# Edits to an antibody Fv against a Mesorhizobium MIR domain-containing protein

Target sequence, possibly a single domain of the protein: MGNFKVEMMDGDAVLKSTEVQSNSDVQAAKSAVTKPVEPGRAGNGSWLRVTHIASGRTSQFRFA

Starting heavy and light variable domains: VH: QVQLPESGPRLVKPSETLSLTCSVSGESISSSRLSLTWIRQHPGKGLEWIGNIFGFGVAFYSPSLKTRLTISIDTSKNQFYLRLNSATAADTAVYYCARGRLRGIRGLVILHGMFVWGQGTTVTVSS VL: DIVMTQSPLSLPVTPGEPASISCRSSQSLKNDIGILLLDWYLQKPGQSPQLLIYLASNRASGVPDRFSGSGSGTYFTLKISRVEAEDVGVYYCMQDKQFESTFGQGTKVEIK

Backbone model:
Amino acid sequence: MGNFKVEMMDGDAVLKSTEVQSNSDVQAAKSAVTKPVEPGRAGNGSWLRVTHIASGRTSQFRFA
Amino acid sequence: QVQLPESGPRLVKPSETLSLTCSVSGESISSSRLSLTWIRQHPGKGLEWIGNIFGFGVAFYSPSLKTRLTISIDTSKNQFYLRLNSATAADTAVYYCARGRLRGIRGLVILHGMFVWGQGTTVTVSS
Amino acid sequence: DIVMTQSPLSLPVTPGEPASISCRSSQSLKNDIGILLLDWYLQKPGQSPQLLIYLASNRASGVPDRFSGSGSGTYFTLKISRVEAEDVGVYYCMQDKQFESTFGQGTKVEIK
């Protein structure tokens, strides 16, 4: 279990941010939103930025 | 002039799905900088935020309703929808839709309040 | 979840006098660039809610100058400099800091 920050992105701007406890960045992303997500950022549009708070590592997710 | 009439059945039986429509006039809902929010108010009680949806189709839900709640958008009909499964008497309320404007500020996109509200629709969940 | 606590819950007022309503959040509503993510709404008797103040201190279009908002981090105040009879109703604060927003429980303002 770790603490993750999940940010909903519109292009490069942050719309919303939340913190969750999760076992992984993938599970953090999936639990924060209602639409399916996949690793990686699509070209334009909306996406998720997930930060593992303790390490500062970031991951990107796109909506399926 | 922008209006948000809510519509749907006023009487819902327990265990059935509560379904409401918010029809938007005076503006297209295909904008990425638009947020629609559903709010309810139980008899004699205060306002309860139940969920929202952004114009690009991502929704967020109140934790207490999350497992039963779906909010969706149909841009071709200029409509937003609320579906609440497995209704109980505790879901009896006036339901409002409300629209907010999102603006970008220094790398953030921020809601500048819900400036337009529907007139509300009363839904009763009863045998 | 951020809990929003309003005080008082009931506020009897005399027309012409000032009134003040407070709202406290369990966590800071200030975002990364210093903006306070707190709005105020009024629900007059028999009506839908209406926006009064957004982002703590900005009056919505058409809202009279007698309404003002202020706050810091976790404590916010709505003031009515001179109450009028049309100001009766229930006032709500709402946070928009988290993915899930929350309302305060409301403050009922009525003529005594």
């Amino acid at each position: 279990m770790g603490n993750f920050k999940v940010e909903m992105m519109d292009g490069d701007a942050v719309l919303k941010s939340t913190e969750v406890q999760s076992n992984s960045d993938v599970q953090a992303a999936k639990s924060a939103v209602t639409k399916p997500v996949e690793p990686g950022r699509a070209g334009n549009g909306s996406w998720l930025r997930v930060t593992h708070i303790a390490s500062g590592r970031t991951s990107q997710f796109r909506f399926a | 002039q922008v209006q948000l009439p809510e519509s749907g059945p006023r009487l819902v039986k327990p265990s059935e799905t509560l379904s409401l429509t918010c029809s938007v006039s005076g503006e297209s809902i295909s904008s990425s900088r638009l947020s629609l929010t559903w709010i309810r108010q139980h008899p004699g009680k205060g306002l309860e935020w139940i969920g929202n949806i952004f114009g690009f189709g991502v929704a967020f839900y109140s934790p207490s309703l999350k497992t039963r709640l779906t909010i969706s958008i149909d841009t071709s009909k200029n409509q937003f929808y609320l579906r609440l499964n497995s209704a109980t008497a505790a879901d009896t309320a006036v339901y409002y839709c409300a629209r907010g404007r999102l603006r970008g500020i220094r790398g953030l996109v921020i809601l500048h309040g819900m400036f337009v509200w529907g007139q509300g629709t009363t839904v009763t969940v009863s045998s | 979840d951020i809990v929003m606590t309003q005080s008082p819950l009931s506020l009897p007022v005399t027309p012409g006098e000032p009134a003040s309503i407070s709202c406290r959040s369990s966590q800071s509503l200030k975002n990364d660039i210093g903006i306070l993510l707190l709005d105020w709404y009024l629900q007059k008797p028999g009506q839908s809610p209406q926006l009064l103040i957004y982002l703590a201190s900005n009056r919505a279009s058409g809202v009279p100058d007698r309404f003002s908002g202020s706050g810091s981090g976790t404590y916010f105040t709505l003031k009515i400099s001179r109450v009028e009879a049309e100001d009766v109703g229930v006032y709500y604060c709402m946070q928009d800091k988290q993915f899930e927003s929350t309302f305060g429980q409301g403050t009922k303002v009525e003529i005594k």

The site on this MIR domain-containing protein centered on target strand residues from Lys5 to Thr18, flanked by Ala32 to Lys35, Ser46 and Phe63. Heavy CDR-H2 lay over a largely nonpolar surface around target Met8 and Leu15, while CDR-H3 formed backbone hydrogen bonds with target Val14. Heavy Arg33 formed a salt bridge with target Asp10, as did light Asp96 with target Lys16.

All structures and outcomes here were computed, and none was tested by experiment. Residues are numbered sequentially along each chain. Each mutant was built from and compared with the working design, meaning the best one up to that point.

## Light Asp96 to Glu and light Phe99 to His

Both edits lay in CDR-L3, where light Asp96 paired with target Lys16 and light Phe99 rested against target Lys16, Ser17, Thr18 and Ala32. The mutant was predicted to bind worse and was dropped.

It could not be placed reliably on the target, so its contacts were unknown. Glutamate keeps the charge but extends its reach, and histidine is smaller and more polar than phenylalanine. Either might have spoiled the fit.

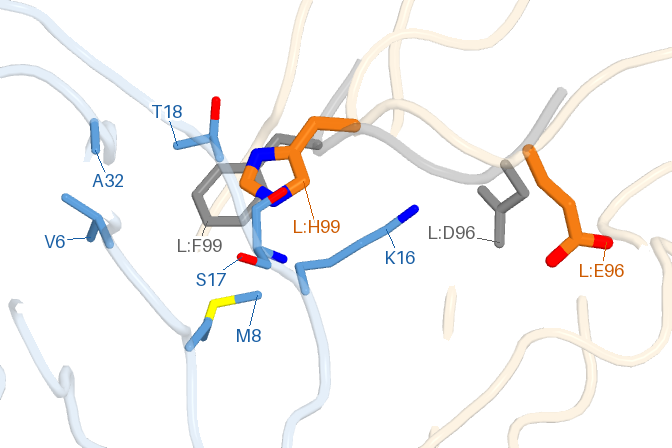
Light Asp96 to Glu and Phe99 to His are shown near target Lys16, Ser17, Thr18 and Ala32, with old side chains in gray, new ones in orange and target residues in blue. Throughout, dashed lines are the polar contacts of just the one model drawn; the text follows the consensus of the predictions, so the two can differ.

## Heavy Phe54 to Ile and heavy Gly107 to Tyr

Heavy Phe54 in CDR-H2 contacted target Leu15 and Lys16, and heavy Gly107 in CDR-H3 made a main-chain hydrogen bond with target Val14. Predicted affinity was essentially unchanged, and the working design stood.

Heavy Ile54 reached only target Lys16, while heavy Phe56 exchanged target Met8 for Gly45. Heavy Tyr107 kept the bond to target Val14, probably because a bond between backbones needs no particular side chain.

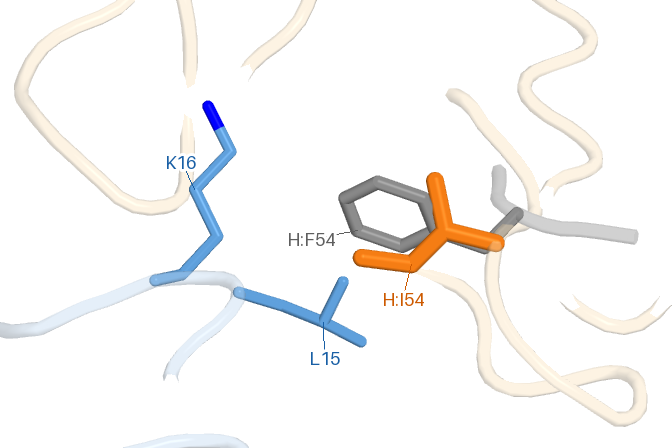
Heavy Phe54 to Ile is shown with target Leu15 and Lys16.

## Heavy Tyr61 to Leu

This edit replaced a CDR-H2 ring that lay against Thr34 in a target loop. The mutant ranked about level with the working design and was not kept.

Heavy Leu61 had no lasting contact with the target, and heavy Phe54 lost touch with target Leu15. The tyrosine's contact therefore seemed to contribute little.

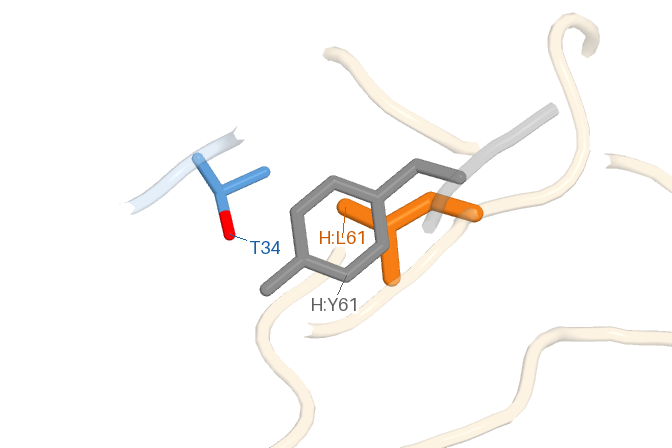
Heavy Tyr61 to Leu is shown with target Thr34.

## Heavy Val109 to Leu

In CDR-H3, heavy Val109 bonded to the backbone of target Val14 and leaned on target Leu15. The score did not distinguish the mutant from the working design, so valine stayed.

Leucine preserved these interactions and also reached target Asp10 and Ala13. The added contact brought no evident benefit, suggesting that backbone pairing and modest nonpolar cover were enough here.

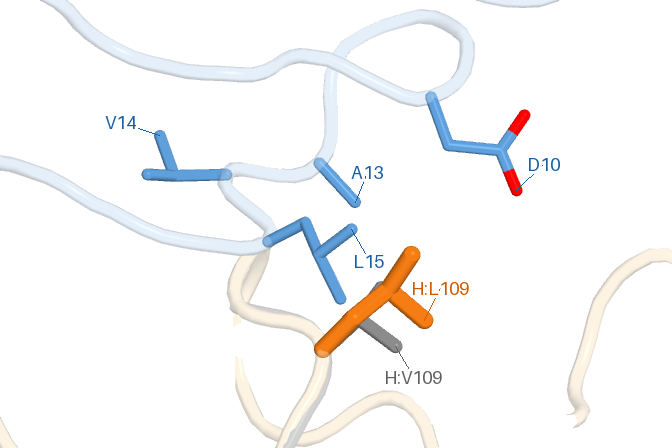
Heavy Val109 to Leu is shown with target Asp10, Ala13, Val14 and Leu15.

## Heavy Leu108 to Arg and heavy Val109 to Tyr

Heavy Leu108 lay against target Val14, next to the contacts of heavy Val109 with target Val14 and Leu15. Together the edits were computed to be neutral, and neither was retained.

Heavy Arg108 still touched target Val14 and formed a salt bridge with Glu7, but came close to the positive target Lys5. Heavy Tyr109 kept the backbone bond and covered target Ala13 to Leu15. Light Phe99 and Glu100 gained contacts with target Leu48 and Thr34, respectively, while heavy Ala59 and Tyr61 released target Thr34 and heavy Phe54 released target Leu15. The gains and losses may have canceled.

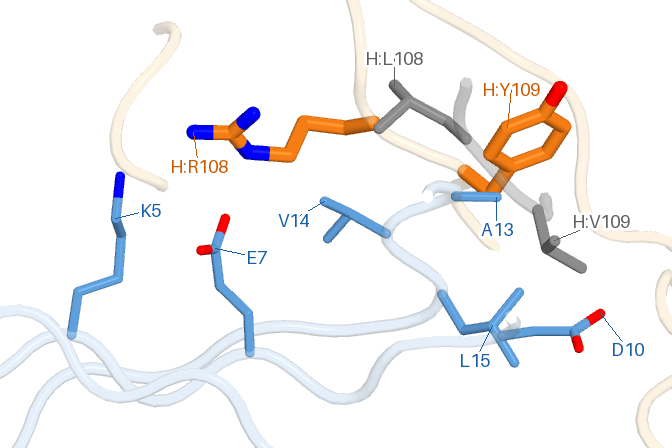
Heavy Leu108 to Arg and Val109 to Tyr are shown with target Lys5, Glu7, Ala13, Val14 and Leu15.

## Heavy Phe56 to His

The ring of heavy Phe56, in CDR-H2, sat against target Met8, Leu15 and Ser46. The mutant ranked neither better nor worse, and phenylalanine was retained.

Histidine only grazed target Asp10 and Ser46. The contacts did not explain why this loss of nonpolar packing was tolerated.

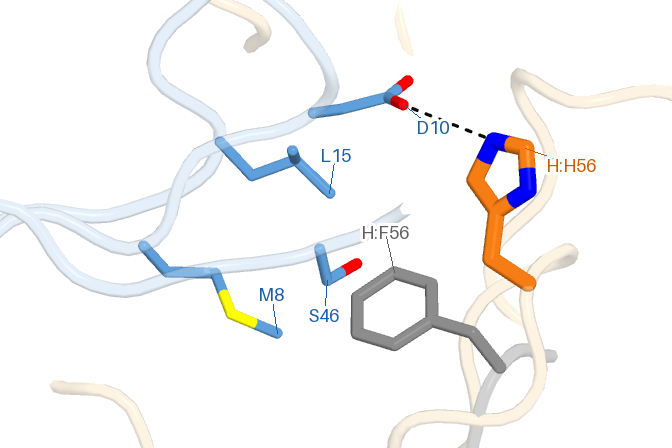
Heavy Phe56 to His is shown with target Met8, Asp10, Leu15 and Ser46.

## Light Asp96 to Tyr and light Ser101 to Thr

Both CDR-L3 residues faced target Lys16, light Asp96 through its salt bridge and light Ser101 through a marginal contact. Predicted affinity decreased, and the edits were discarded.

No dependable binding pose emerged. Replacing the carboxylate with a bulky neutral ring would deprive the lysine of its charged partner, a plausible cause, although the threonine could also have contributed.

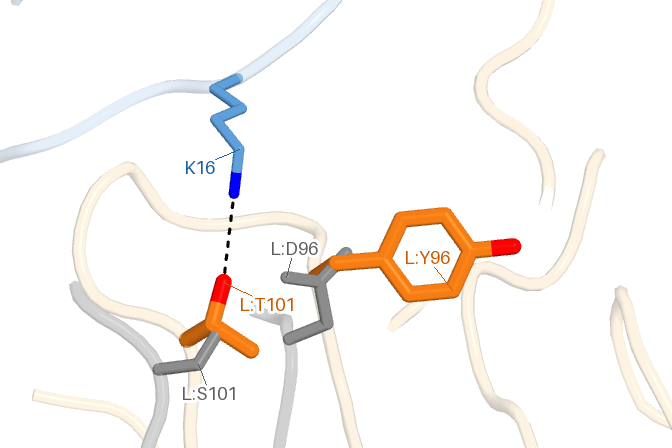
Light Asp96 to Tyr and Ser101 to Thr are shown with target Lys16.

## Heavy Arg33 to Tyr and light Asp96 to Val

Heavy Arg33 in CDR-H1 was paired by charge with target Asp10, and light Asp96 with target Lys16. This mutant was inferior by the score and was set aside.

Its position on the target was again uncertain, perhaps because neither new side chain could form a salt bridge. Every replacement of light Asp96, even glutamate, had ranked worse, which suggested a need for both its charge and its short reach. Each had come with another edit, however.

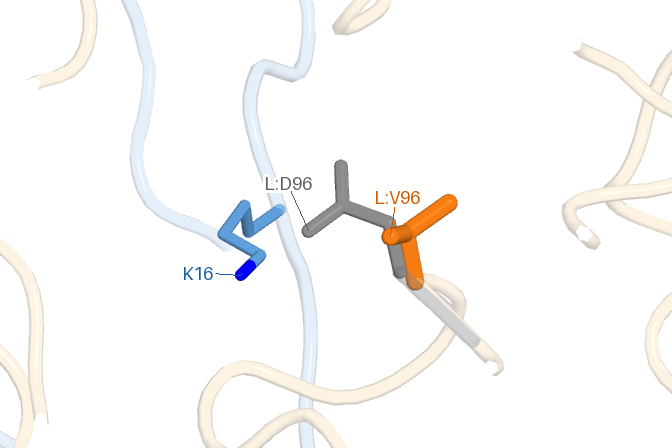
Light Asp96 to Val is shown with target Lys16.

## Heavy Gly55 to His

Heavy Gly55 lay between the phenylalanines at positions 54 and 56 of CDR-H2 and had no consistent target contact. The edit was computed to be favorable, and the mutant became the working design.

Histidine made no consistent contact either, and the backbone hydrogen bond from heavy Ala59 to target Thr34 disappeared. The contacts thus left the gain unexplained. Replacing a flexible glycine may have restricted the loop to a more suitable shape.

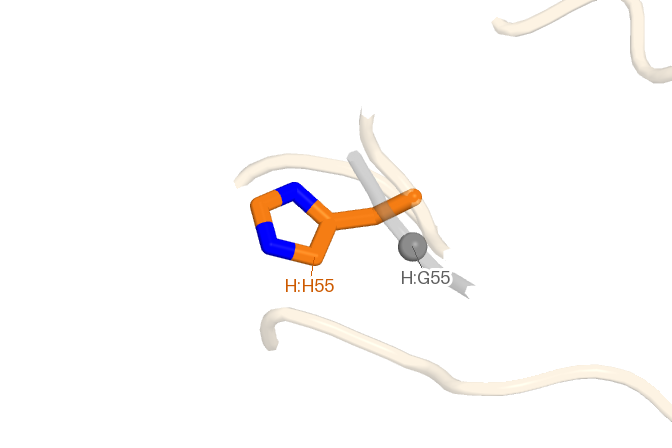
Heavy Gly55 to His is shown, with no target residue near enough to be drawn.

## Heavy Leu108 to Tyr and light Leu36 to Asn

In the updated working design, heavy Leu108 touched target Ala13, while light Leu36 in CDR-L1 had no regular target contact. The mutant was predicted to bind better, and both edits were carried forward.

Heavy Tyr108 lay against target Val14, and light Asn36 remained out of contact. Heavy Gly107 and Val109 recovered the backbone bonds to target Val14 seen at the start, and heavy Val109 again met target Leu15. In exchange, light Lys97 lost a hydrogen bond to target Ser17, and light Phe99 and Ser101 lost theirs to target Lys16. Better seating of CDR-H3 along the strand was a possible reason for the gain, but neither edit was tested alone.

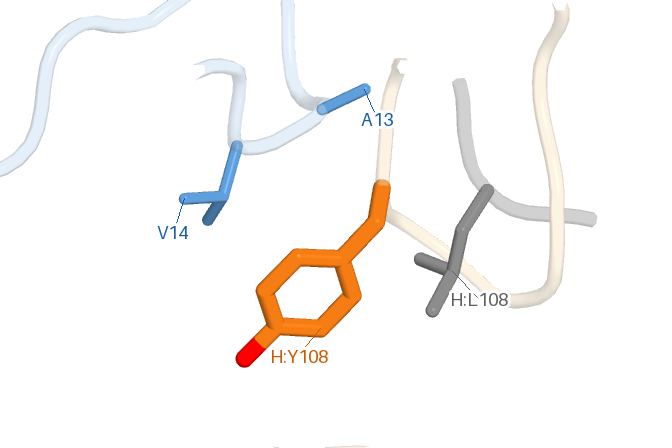
Heavy Leu108 to Tyr is shown with target Ala13 and Val14, with the old binder superimposed on the new pose.

## Heavy Val58 to Leu and light Asp32 to Arg

Heavy Val58 in CDR-H2 contacted target Phe63. Light Asp32 in CDR-L1 formed a salt bridge with target Lys5, while also lying near the negative target Glu7. The combination ranked worse and was not adopted.

Heavy Leu58 kept target Phe63 and added Met8 and Lys35. Light Arg32, however, put a positive charge beside target Lys5 and formed no bridge with Glu7. This switch from attraction to repulsion was the likelier cause, though the leucine could not be cleared.

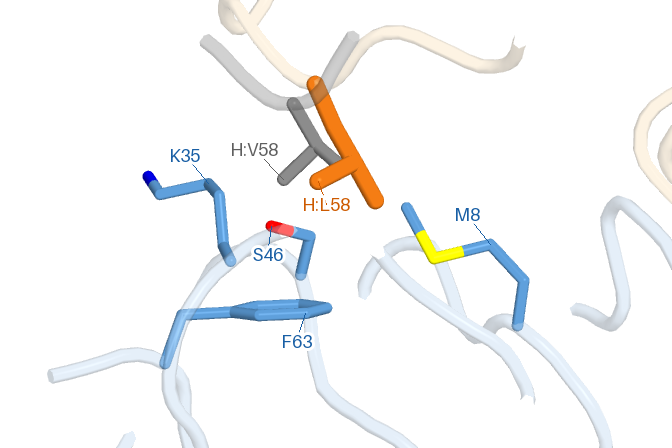
Heavy Val58 to Leu is shown with target Met8, Lys35, Ser46 and Phe63.

## Heavy Phe54 to Tyr and light Gln98 to Gly

Heavy Phe54 now rested on target Leu15, and light Gln98 in CDR-L3 had a backbone hydrogen bond to target Lys16. Predicted affinity increased, making this mutant the working design.

Heavy Tyr54 contacted target Met8 as well as Leu15, and light Gly98 preserved the hydrogen bond without a side chain. Broader cover of the nonpolar patch may have helped, as might a more flexible CDR-L3. Their contributions were not separated.

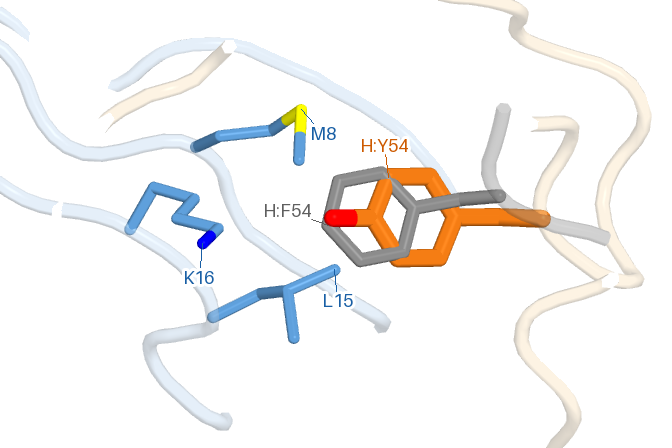
Heavy Phe54 to Tyr is shown with target Met8, Leu15 and Lys16.

## Heavy Val109 to Leu and heavy Leu111 to Pro

Heavy Val109 touched target Ala13 and Leu15 and bonded to the backbone of Val14. Heavy Leu111, further along CDR-H3, made no persistent contact. The pair was computed to be unfavorable and was rejected.

Heavy Leu109 kept the valine's interactions and added target Asp10, while heavy Pro111 stayed off the target. The contact with target Met8 passed from heavy Tyr54 to heavy Val58. Since leucine at 109 had been neutral in the starting design, proline was the more probable cause.

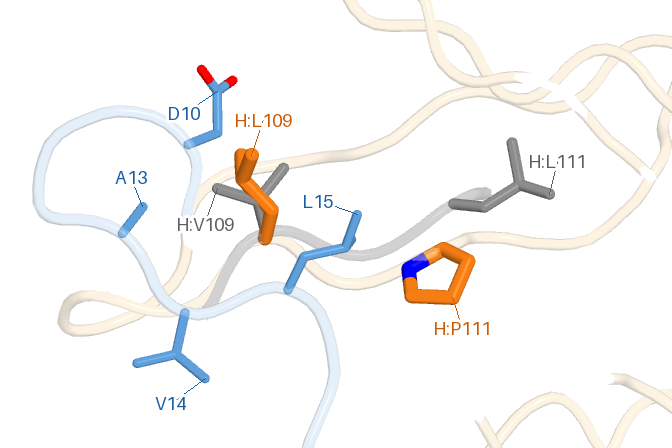
Heavy Val109 to Leu and Leu111 to Pro are shown with target Asp10, Ala13, Val14 and Leu15.

## Heavy Phe56 to Ser and light Lys97 to Leu

Heavy Phe56 covered target Asp10, Leu15 and Ser46, whereas light Lys97 in CDR-L3 only brushed target Lys16 and Ser17. The working design was superior by the score and remained in place.

Heavy Ser56 exchanged the ring's packing for a hydrogen bond to target Ser46. Light Leu97 grazed target Lys16, and heavy Val58 picked up target Met8. Because histidine had been tolerated at heavy 56, any penalty there may have reflected lost bulk more than added polarity. The light-chain edit could also have been responsible.

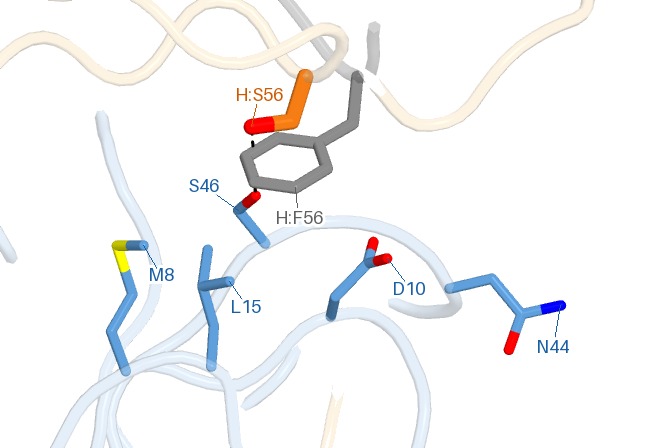
Heavy Phe56 to Ser is shown with target Asp10, Leu15 and Ser46.

## Heavy Leu111 to Pro

Heavy Leu111, which had no stable hold on the target, was here edited alone. The mutant was predicted to bind worse, so leucine was kept.

Proline made only a glancing contact with target Lys16, and heavy Val58 again took over target Met8 from heavy Tyr54. This supported proline as the cause of the earlier paired result. It restricts backbone angles and lacks an amide hydrogen, so it may have distorted CDR-H3 and shifted the neighboring loop.

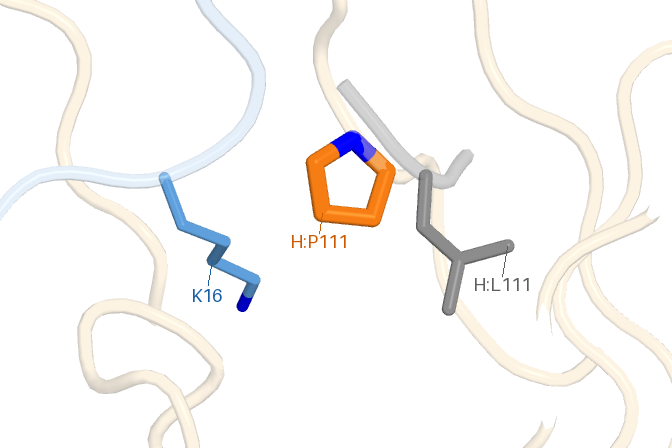
Heavy Leu111 to Pro is shown with target Lys16.

## The final design

The best design carried heavy Tyr54, His55 and Tyr108 with light Asn36 and Gly98. It ranked far better than the start, although its predicted interface was only moderately confident. In this model heavy His55 did reach the target, forming a hydrogen bond with Asp10.

Final sequences: VH: QVQLPESGPRLVKPSETLSLTCSVSGESISSSRLSLTWIRQHPGKGLEWIGNIYHFGVAFYSPSLKTRLTISIDTSKNQFYLRLNSATAADTAVYYCARGRLRGIRGYVILHGMFVWGQGTTVTVSS VL: DIVMTQSPLSLPVTPGEPASISCRSSQSLKNDIGINLLDWYLQKPGQSPQLLIYLASNRASGVPDRFSGSGSGTYFTLKISRVEAEDVGVYYCMQDKGFESTFGQGTKVEIK

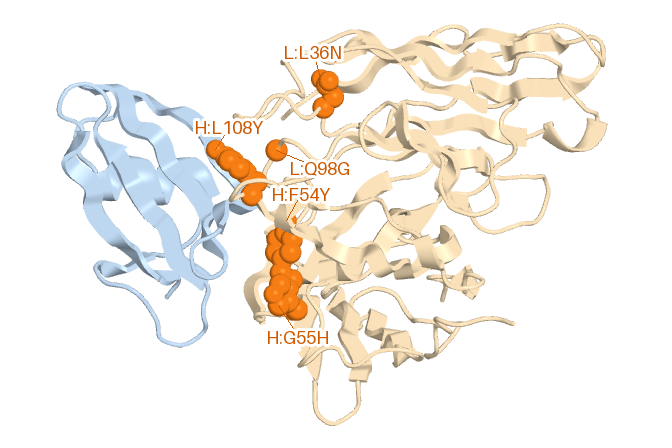
The final complex is shown with the target in pale blue, the binder in pale orange and side chains that differ from the start as orange spheres.

## What the predictions favored at this site

The predictions favored a binder that paired its backbone with the target strand and covered the adjacent nonpolar surface. Heavy 107 and 109 bonded to target Val14 with some freedom of side chain, and heavy Tyr108 lay against the same residue. Heavy Tyr54, Phe56, Phe60 and Leu102, with light Phe99, together covered target Met8, Leu15 and Val33, while heavy Val58 met target Phe63. Rings suited this region, though larger residues at heavy 109 brought no gain.

Around that core, the preferred designs kept complementary charges: heavy Arg33 for target Asp10, light Asp96 for target Lys16 and light Asp32 for target Lys5. The evidence for these came from paired edits, as did the caution against a positive charge at light 32 or a very small residue at heavy 56. The clearest single-edit results came from positions with little direct contact at the time of testing, where loop shape probably mattered: the predictions favored histidine over glycine at heavy 55 and argued against proline at heavy 111.